Biochemist: The target is an ester cyclase from the Terrabacteria group, and the starting design is a 65-residue minibinder.

Target sequence: MATLDHNKQTVIDFITQAFNDKQPADAVAKYVGPQYIQHDPQSPDGSAAFIQMANGFASQFPQLSIEIKRVIAEGDLVAAHILIHMTPEDRGMAGVEIYRLQDGKIVEHWNVLQPVPETAANANTMF

Starting design: SAVPLDIIRRLINMYNFFKKQAEEAADAADDDDDEDAEESAKIARGLMGQIAKFIPMYAEQLLNQ

A model of the two together, with the target as the first chain:
Amino acid sequence: MATLDHNKQTVIDFITQAFNDKQPADAVAKYVGPQYIQHDPQSPDGSAAFIQMANGFASQFPQLSIEIKRVIAEGDLVAAHILIHMTPEDRGMAGVEIYRLQDGKIVEHWNVLQPVPETAANANTMF
Amino acid sequence: SAVPLDIIRRLINMYNFFKKQAEEAADAADDDDDEDAEESAKIARGLMGQIAKFIPMYAEQLLNQ
């Protein structure tokens, strides 16, 4: 239980510092281990590529924000259900970010993203 | 609305920034046989692809206007 809570908090802190605080290099130094194995087929492998991507987004979208809706953990995996706004006016993108942690550090990443639509078949939102 | 167009324009700026970085790094790698420049070019080309995936997500909003 303490390890799962610790891993959840690590992922929350990593996402917050890297994207909301616009400090991806510092976030990697604090929370990412010796590897960052990337499974997004559109992203290069490794934490250096992550830092360059996050800095690029921060430069063009200085008000980009990620809202963490809920976090679940099991074993060494953490899944964060998120809402990304590129700008405050952006309808946003829903996402699930999945991380594997080793010795309390992030070492592996998967994700899926889905745009928030203008209209929906129900009133419950994607969140 | 202008919101999706503004986002797409900024994404295109990011794409072109990494395209230029990829071209410059590739030129340096060829000229000097520089392995760090070669790796930088590979990373920049990959980031162009990641940015390009976001553009269609916002372009669809323009079709409904």
């Amino acid at each position: 239980m303490a390890t799962l809570d610790h891993n959840k908090q690590t992922v929350i802190d990593f996402i917050t510092q890297a994207f909301n605080d616009k400090q991806p290099a510092d976030a990697v130094a604090k929370y990412v281990g010796p590897q960052y194995i990337q499974h997004d087929p559109q992203s290069p492998d490794g934490s250096a590529a992550f830092i360059q991507m996050a800095n690029g987004f921060a430069s063009q979208f200085p008000q980009l924000s990620i809202e963490i809706k809920r976090v679940i953990a099991e074993g060494d995996l953490v899944a964060a259900h998120i809402l990304i706004h590129m700008t405050p006016e952006d309808r946003g993108m829903a996402g699930v970010e999945i991380y594997r942690l080793q010795d309390g550090k992030i070492v592996e990443h998967w994700n899926v993203l889905q745009p928030v639509p203008e209209t929906a078949a129900n009133a419950n939102t994607m969140f | 609305s202008a919101v999706p167009l503004d986002i797409i324009r900024r994404l295109i700026n990011m794409y072109n920034f990494f395209k230029k970085q990829a071209e410059e790094a590739a030129d340096a790698a060829d000229d000097d046989d520089d392995e760090d420049a070669e790796e930088s070019a590979k990373i920049a080309r990959g980031l162009m692809g990641q940015i390009a995936k976001f553009i269609p997500m916002y372009a669809e909003q323009l079709l409904n206007q």

How does it sit?

Structural biologist: It lays two helices against the target. On helix 1, binder I7, R10, L11 and M14 gather around target F61, and R10 hydrogen-bonds to the backbone of target Q60. On helix 2, binder L47, F54, M57 and Y58 cover a largely hydrophobic surface that includes target M53, F57, M86 and M93. Binder Q50 hydrogen-bonds to target Q42 and S43, and binder K53 forms a salt bridge with target D40. These structures and every change in binding come from a model's assessment of each variant's interface, so all are computed rather than measured.

Biochemist: What does I7K/G49S do?

Structural biologist: It is predicted to destabilize the complex severely. Binder I7 rests on target F61, M86 and D90. Lysine keeps F61 and hydrogen-bonds to T87, but leaves the other two, while binder S49 settles against target Q42. A charge in place of a hydrophobic contact is the likely cost, though the mutations come together. The starting design remains the incumbent, the best so far.

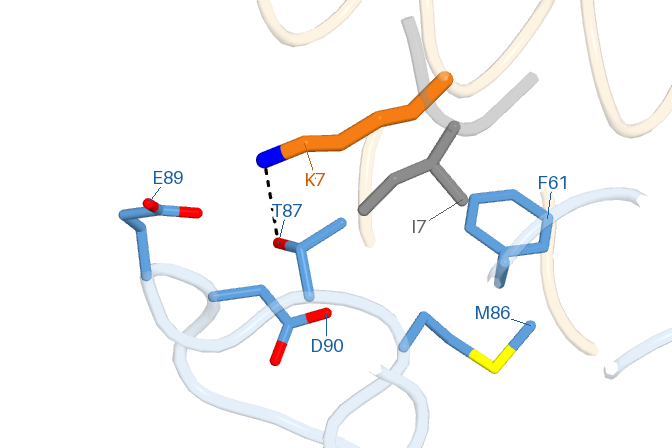
I7K near target F61, M86, T87 and D90, with the old side chain in gray, the new one in orange and target residues in blue. Only one of the repeated predictions is pictured each time, with dashes for its possible hydrogen bonds; some don't hold up in repeat predictions, and the text doesn't count them.

Biochemist: And D31A/G49T?

Structural biologist: This candidate is predicted to stabilize the complex, and it becomes the incumbent. Binder G49 only grazes target Q42, whereas threonine has a side chain to lay against it. Position 31 makes no lasting target contact either way, although alanine generally suits a helix better than aspartate. Either mutation could contribute.

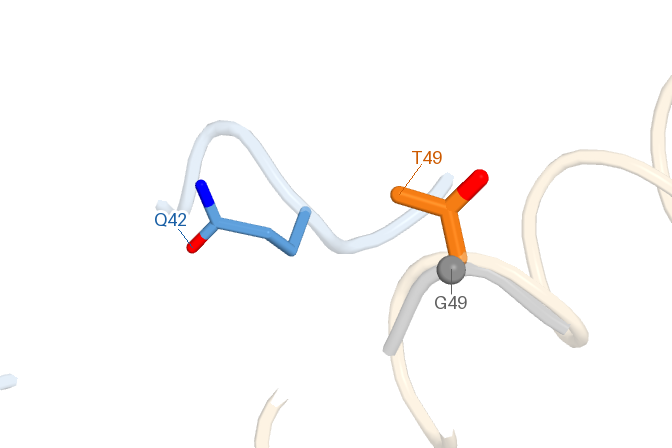
G49T beside target Q42.

Biochemist: What about N13Y/M57I?

Structural biologist: Predicted stability is about the same, so neither is kept. Binder position 13 trades a hydrogen bond to target Q60 for packing against it. The shorter isoleucine at binder position 57 holds target P115 but lets go of M93. These changes may be minor, or they may offset each other.

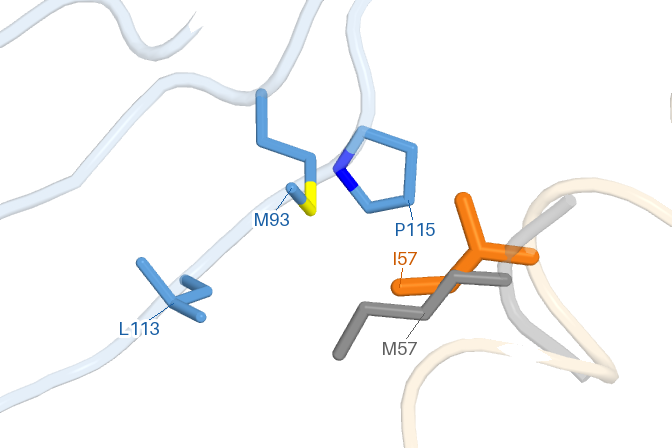
M57I with target M93, L113 and P115.

Biochemist: How does L11N/N13D fare?

Structural biologist: It is predicted to destabilize the complex greatly, and is dropped. Binder N11 still meets target F61, but offers a polar amide to an aromatic ring where leucine offers hydrocarbon. Binder D13 loses the hydrogen bond to target Q60. Since N13Y also gives up that bond without an overall penalty, I suspect position 11.

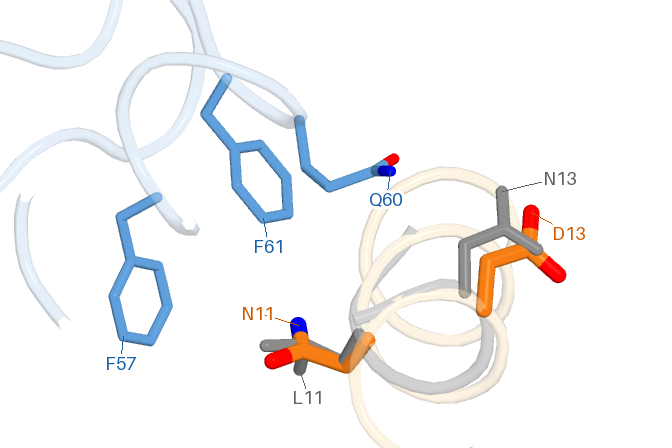
L11N/N13D near target F57, Q60 and F61.

Biochemist: What happens with I43T/F54L?

Structural biologist: The pair is predicted to destabilize the complex, so the incumbent stays. Binder F54 spans target F57, M86, M93 and L113, while leucine reaches only F57. The salt bridge from binder K53 to target D40 also goes. Binder T43 keeps target A49 and adds P44, so the missing ring looks the likelier cause.

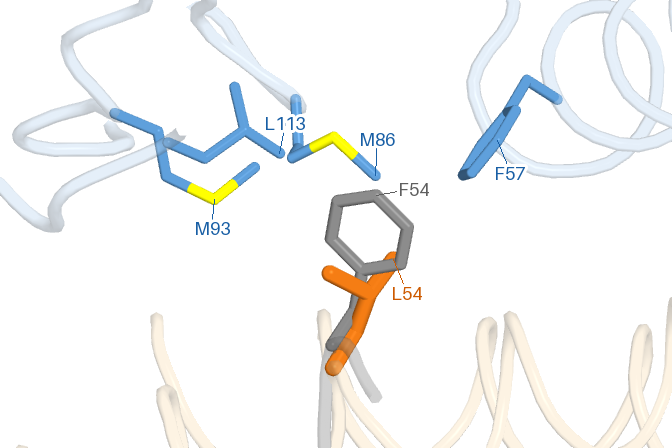
F54L among target F57, M86, M93 and L113.

Biochemist: And P56R by itself?

Structural biologist: It is predicted to stabilize the complex and is carried forward. Neither residue has a steady contact with the target, but neighboring binder M57 now reaches target L113. Proline lacks the backbone NH that a helix uses for hydrogen bonding, so replacing it plausibly lets helix 2 sit better. The benefit may owe little to arginine itself.

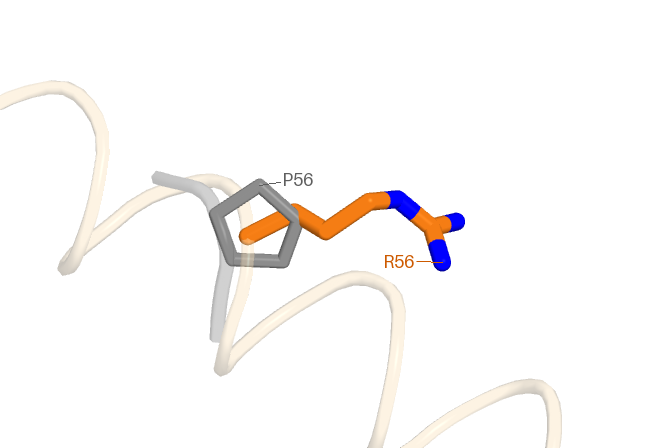
P56R, with no target residue close enough to be drawn.

Biochemist: What does Q61L give?

Structural biologist: Essentially no change in predicted stability, and Q61 stays. The binder's glutamine hydrogen-bonds to target R91, whereas leucine leans on target P115. Binder Q50 also stops packing against target Q42. A polar contact seems to be exchanged for a nonpolar one of similar worth.

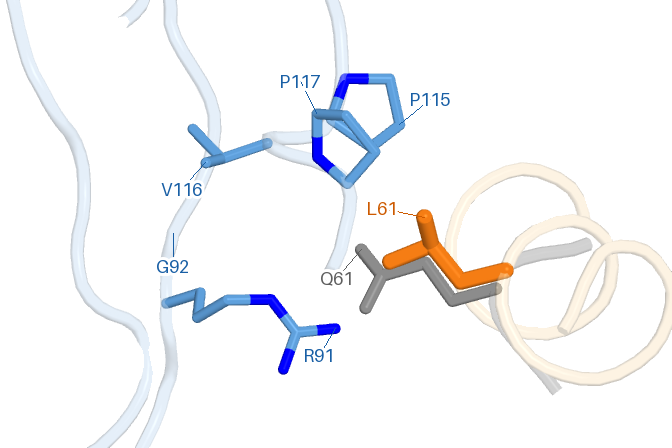
Q61L near target R91 and P115.

Biochemist: How about I7K/L11T?

Structural biologist: That is predicted to destabilize the complex sharply, and it is set aside. Binder K7 forms a salt bridge with target D90 but leaves M86. Binder T11 hardly reaches target F61, and binder M14 loses that ring too. The salt bridge apparently cannot make up for thinning the hydrophobic cover around F61.

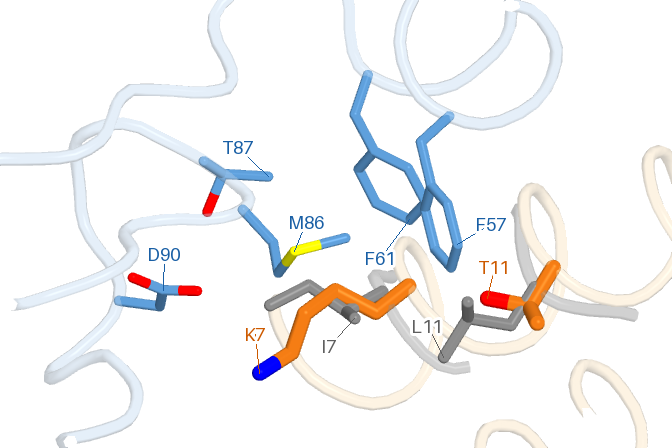
I7K/L11T with target F57, F61, M86 and D90.

Biochemist: What comes of L11V/Q61F?

Structural biologist: A large loss: it is predicted to destabilize the complex, and neither mutation is retained. Binder V11 still touches target F61, but binder M14 no longer does. The phenylalanine at binder position 61 abandons target R91 for P115 and P117, and the hydrogen bonds from binder Q50 to the target's Q42 loop rearrange. Valine may be too short, or the new ring may shift the binder. This candidate cannot separate the two.

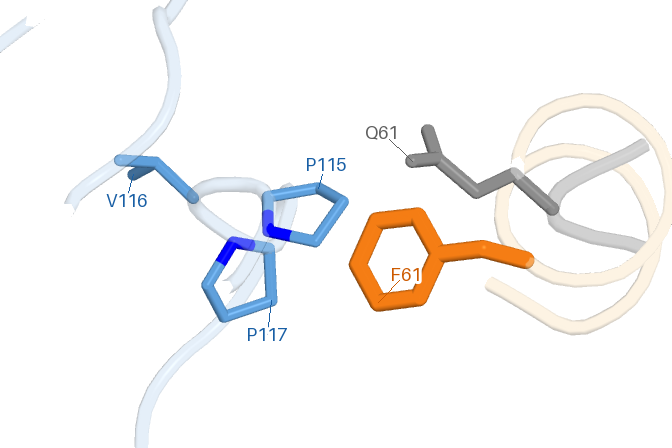
Q61F near target P115, V116 and P117, with the old binder laid onto the new pose.

Biochemist: And I7L/F54M?

Structural biologist: It is predicted to destabilize the complex heavily, leaving the incumbent in place. Binder L7 retains only target F61, and binder M54 only target F57. Helix 2 also loses its backbone hydrogen bond to target Q42 and its salt bridge to D40. Both replacements are hydrophobic, which suggests that shape matters as well at one or both positions.

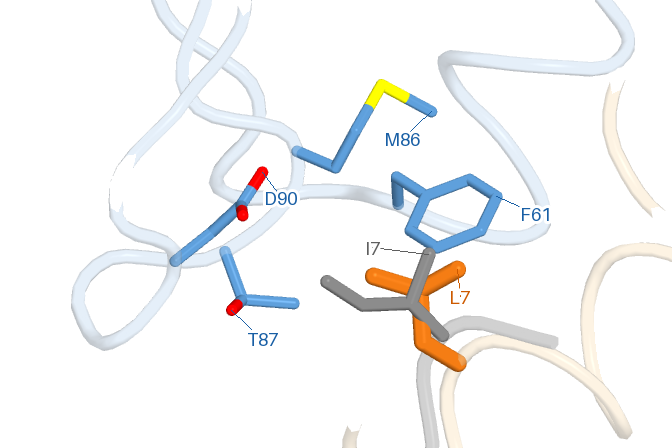
I7L near target F61, M86 and D90.

Biochemist: What is the result for S40Q/Q50F?

Structural biologist: These mutations are predicted to stabilize the complex, giving a new incumbent. Binder F50 gives up glutamine's hydrogen bond to target S43, but keeps the backbone bond to Q42 and extends onto M53 and F57, hydrophobic partners well suited to a ring. Binder Q40 hydrogen-bonds to target Q52, which the shorter serine does not reach. Binder L11 also gains target F57, while M14 loses F61. Both mutations add contacts, so I cannot credit either alone.

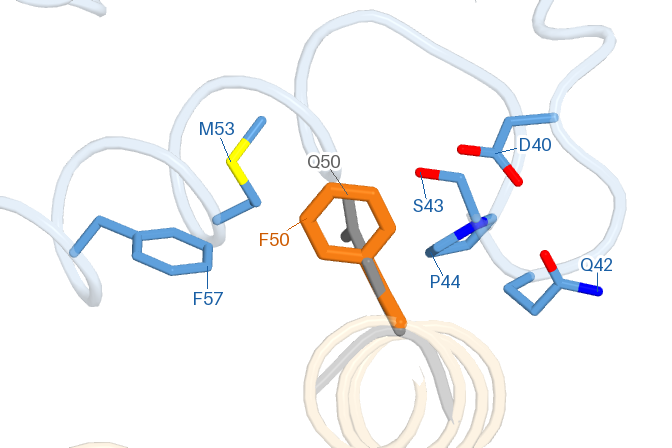
Q50F with target Q42, S43, M53 and F57.

Biochemist: What about Y58W/Q65H?

Structural biologist: The candidate is predicted to destabilize the complex and is not adopted. Binder W58 stays against target M86 and D90, but loses M93 and tyrosine's hydrogen bond to D90. Binder F54 slips off target M86 as well. A new hydrogen bond from binder H65, at the chain's end, to target E118 seems too little to offset a poorer fit at position 58.

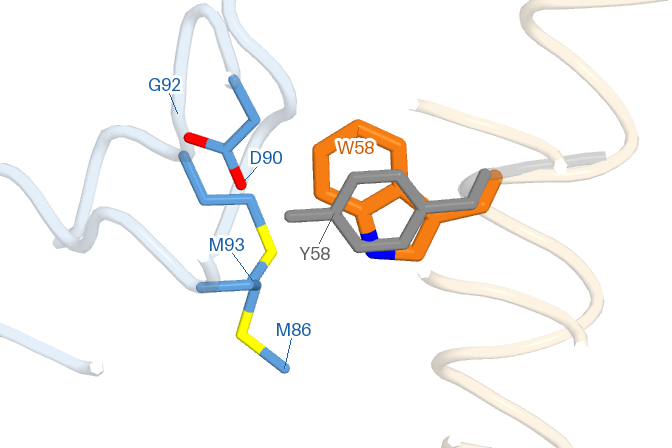
Y58W beside target M86, D90 and M93.

Biochemist: How does R10M/G46M come out?

Structural biologist: It is predicted to destabilize the complex by a wide margin, so both are discarded. Binder M10 packs against target Q60, F61 and T87, but cannot donate arginine's hydrogen bond to the Q60 backbone. Binder M46 presses on target P44, while binder Q40 and I43 lose target Q52 and A49. The lost backbone bond could be responsible, as could added bulk nudging helix 2 away.

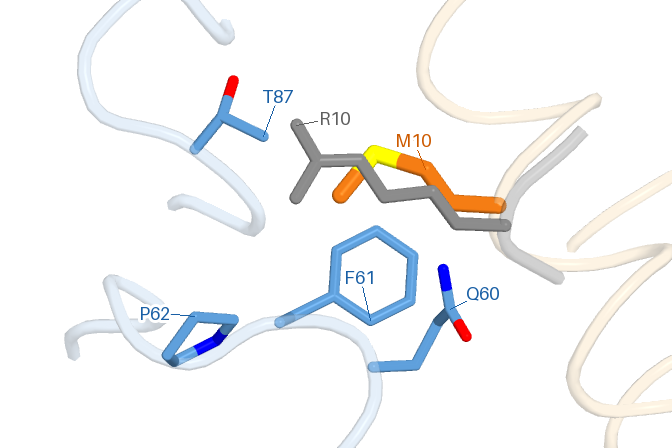
R10M near target Q60, F61 and T87.

Biochemist: And A2R?

Structural biologist: The predicted stability barely moves, and alanine stays. Neither side chain at this end of the binder engages the target consistently, so the added charge has no evident partner.

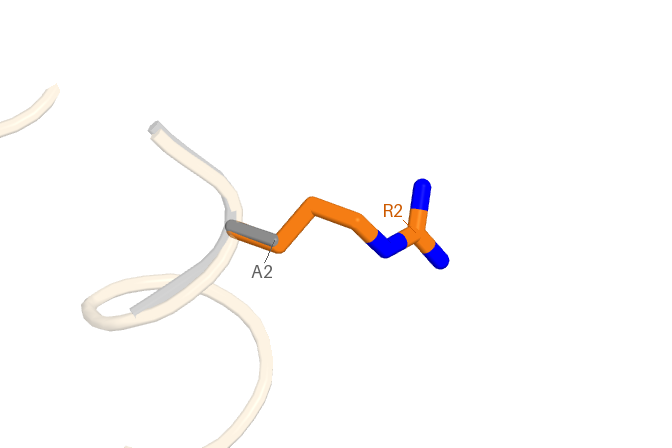
A2R, with no target residue near enough to be shown.

Biochemist: What does K42R do?

Structural biologist: It is predicted to leave the complex about as stable as before, and is not taken up. Binder K42 has no steady target contact, and arginine keeps the charge while merely brushing target P44.

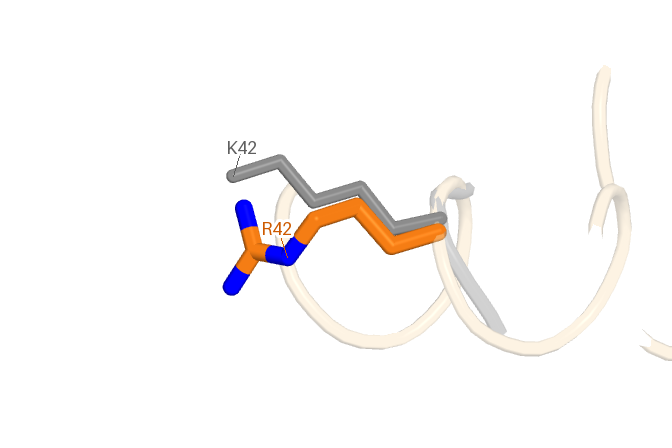
K42R, with no target residue within drawing range.

Biochemist: And E24D?

Structural biologist: The prediction is effectively unchanged, as is the incumbent. Binder position 24 makes no sustained contact with the target, and shortening its acidic side chain adds none.

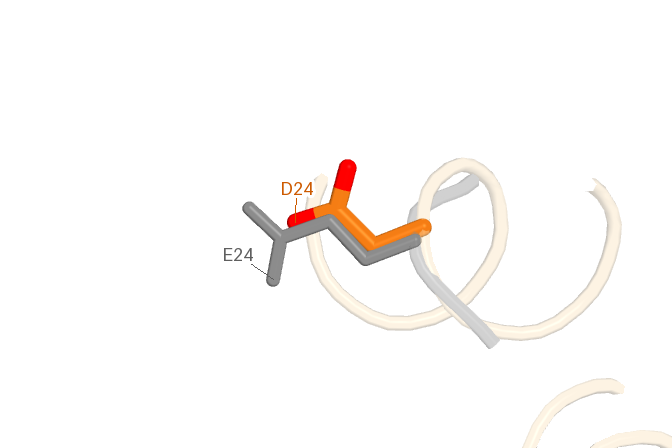
E24D, with no target residue close enough to appear.

Biochemist: Which design is best overall?

Structural biologist: The one carrying D31A/S40Q/G49T/Q50F/P56R. It is predicted to form a far more stable complex than the starting design, and the model is confident in its interface.

Final design: SAVPLDIIRRLINMYNFFKKQAEEAADAADADDDEDAEEQAKIARGLMTFIAKFIRMYAEQLLNQ

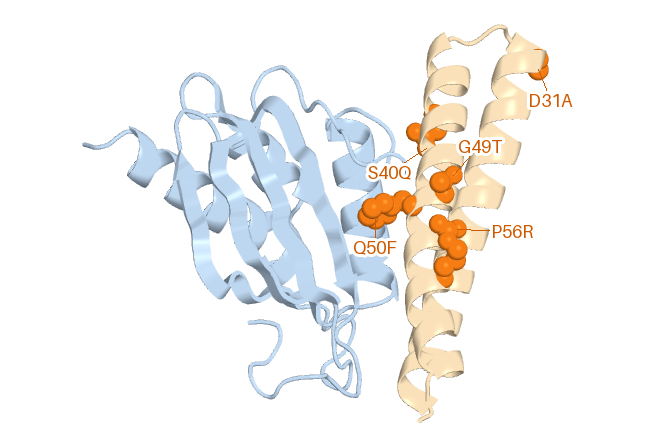
The whole final complex, with the target in pale blue, the binder in pale orange and the side chains that differ from the start as orange spheres.

Biochemist: So what does this target want from a binder?

Structural biologist: The predictions favor close hydrophobic cover of target F57, F61, M86 and M93. On binder helix 1, that means isoleucine at 7 and leucine at 11, supported by M14. On helix 2, it means aromatic rings at 50, 54 and 58, flanked by L47 and M57, with a small side chain such as threonine at 49 against target Q42.

Around that core, they favor polar links from binder R10 to the target's Q60 backbone, Q40 to target Q52, K53 to target D40 and Y58 to target D90. Most of this evidence comes from paired mutations, so individual preferences are inferred.

They disfavor proline at binder position 56, and candidates with lysine or leucine at 7, polar or shorter residues at 11, nonaromatic residues at 54, tryptophan at 58, or methionine at both 10 and 46. The substitutions at binder positions 2, 24 and 42 make little predicted difference, so the priorities are a well-fitted hydrophobic core and an uninterrupted helix to present it.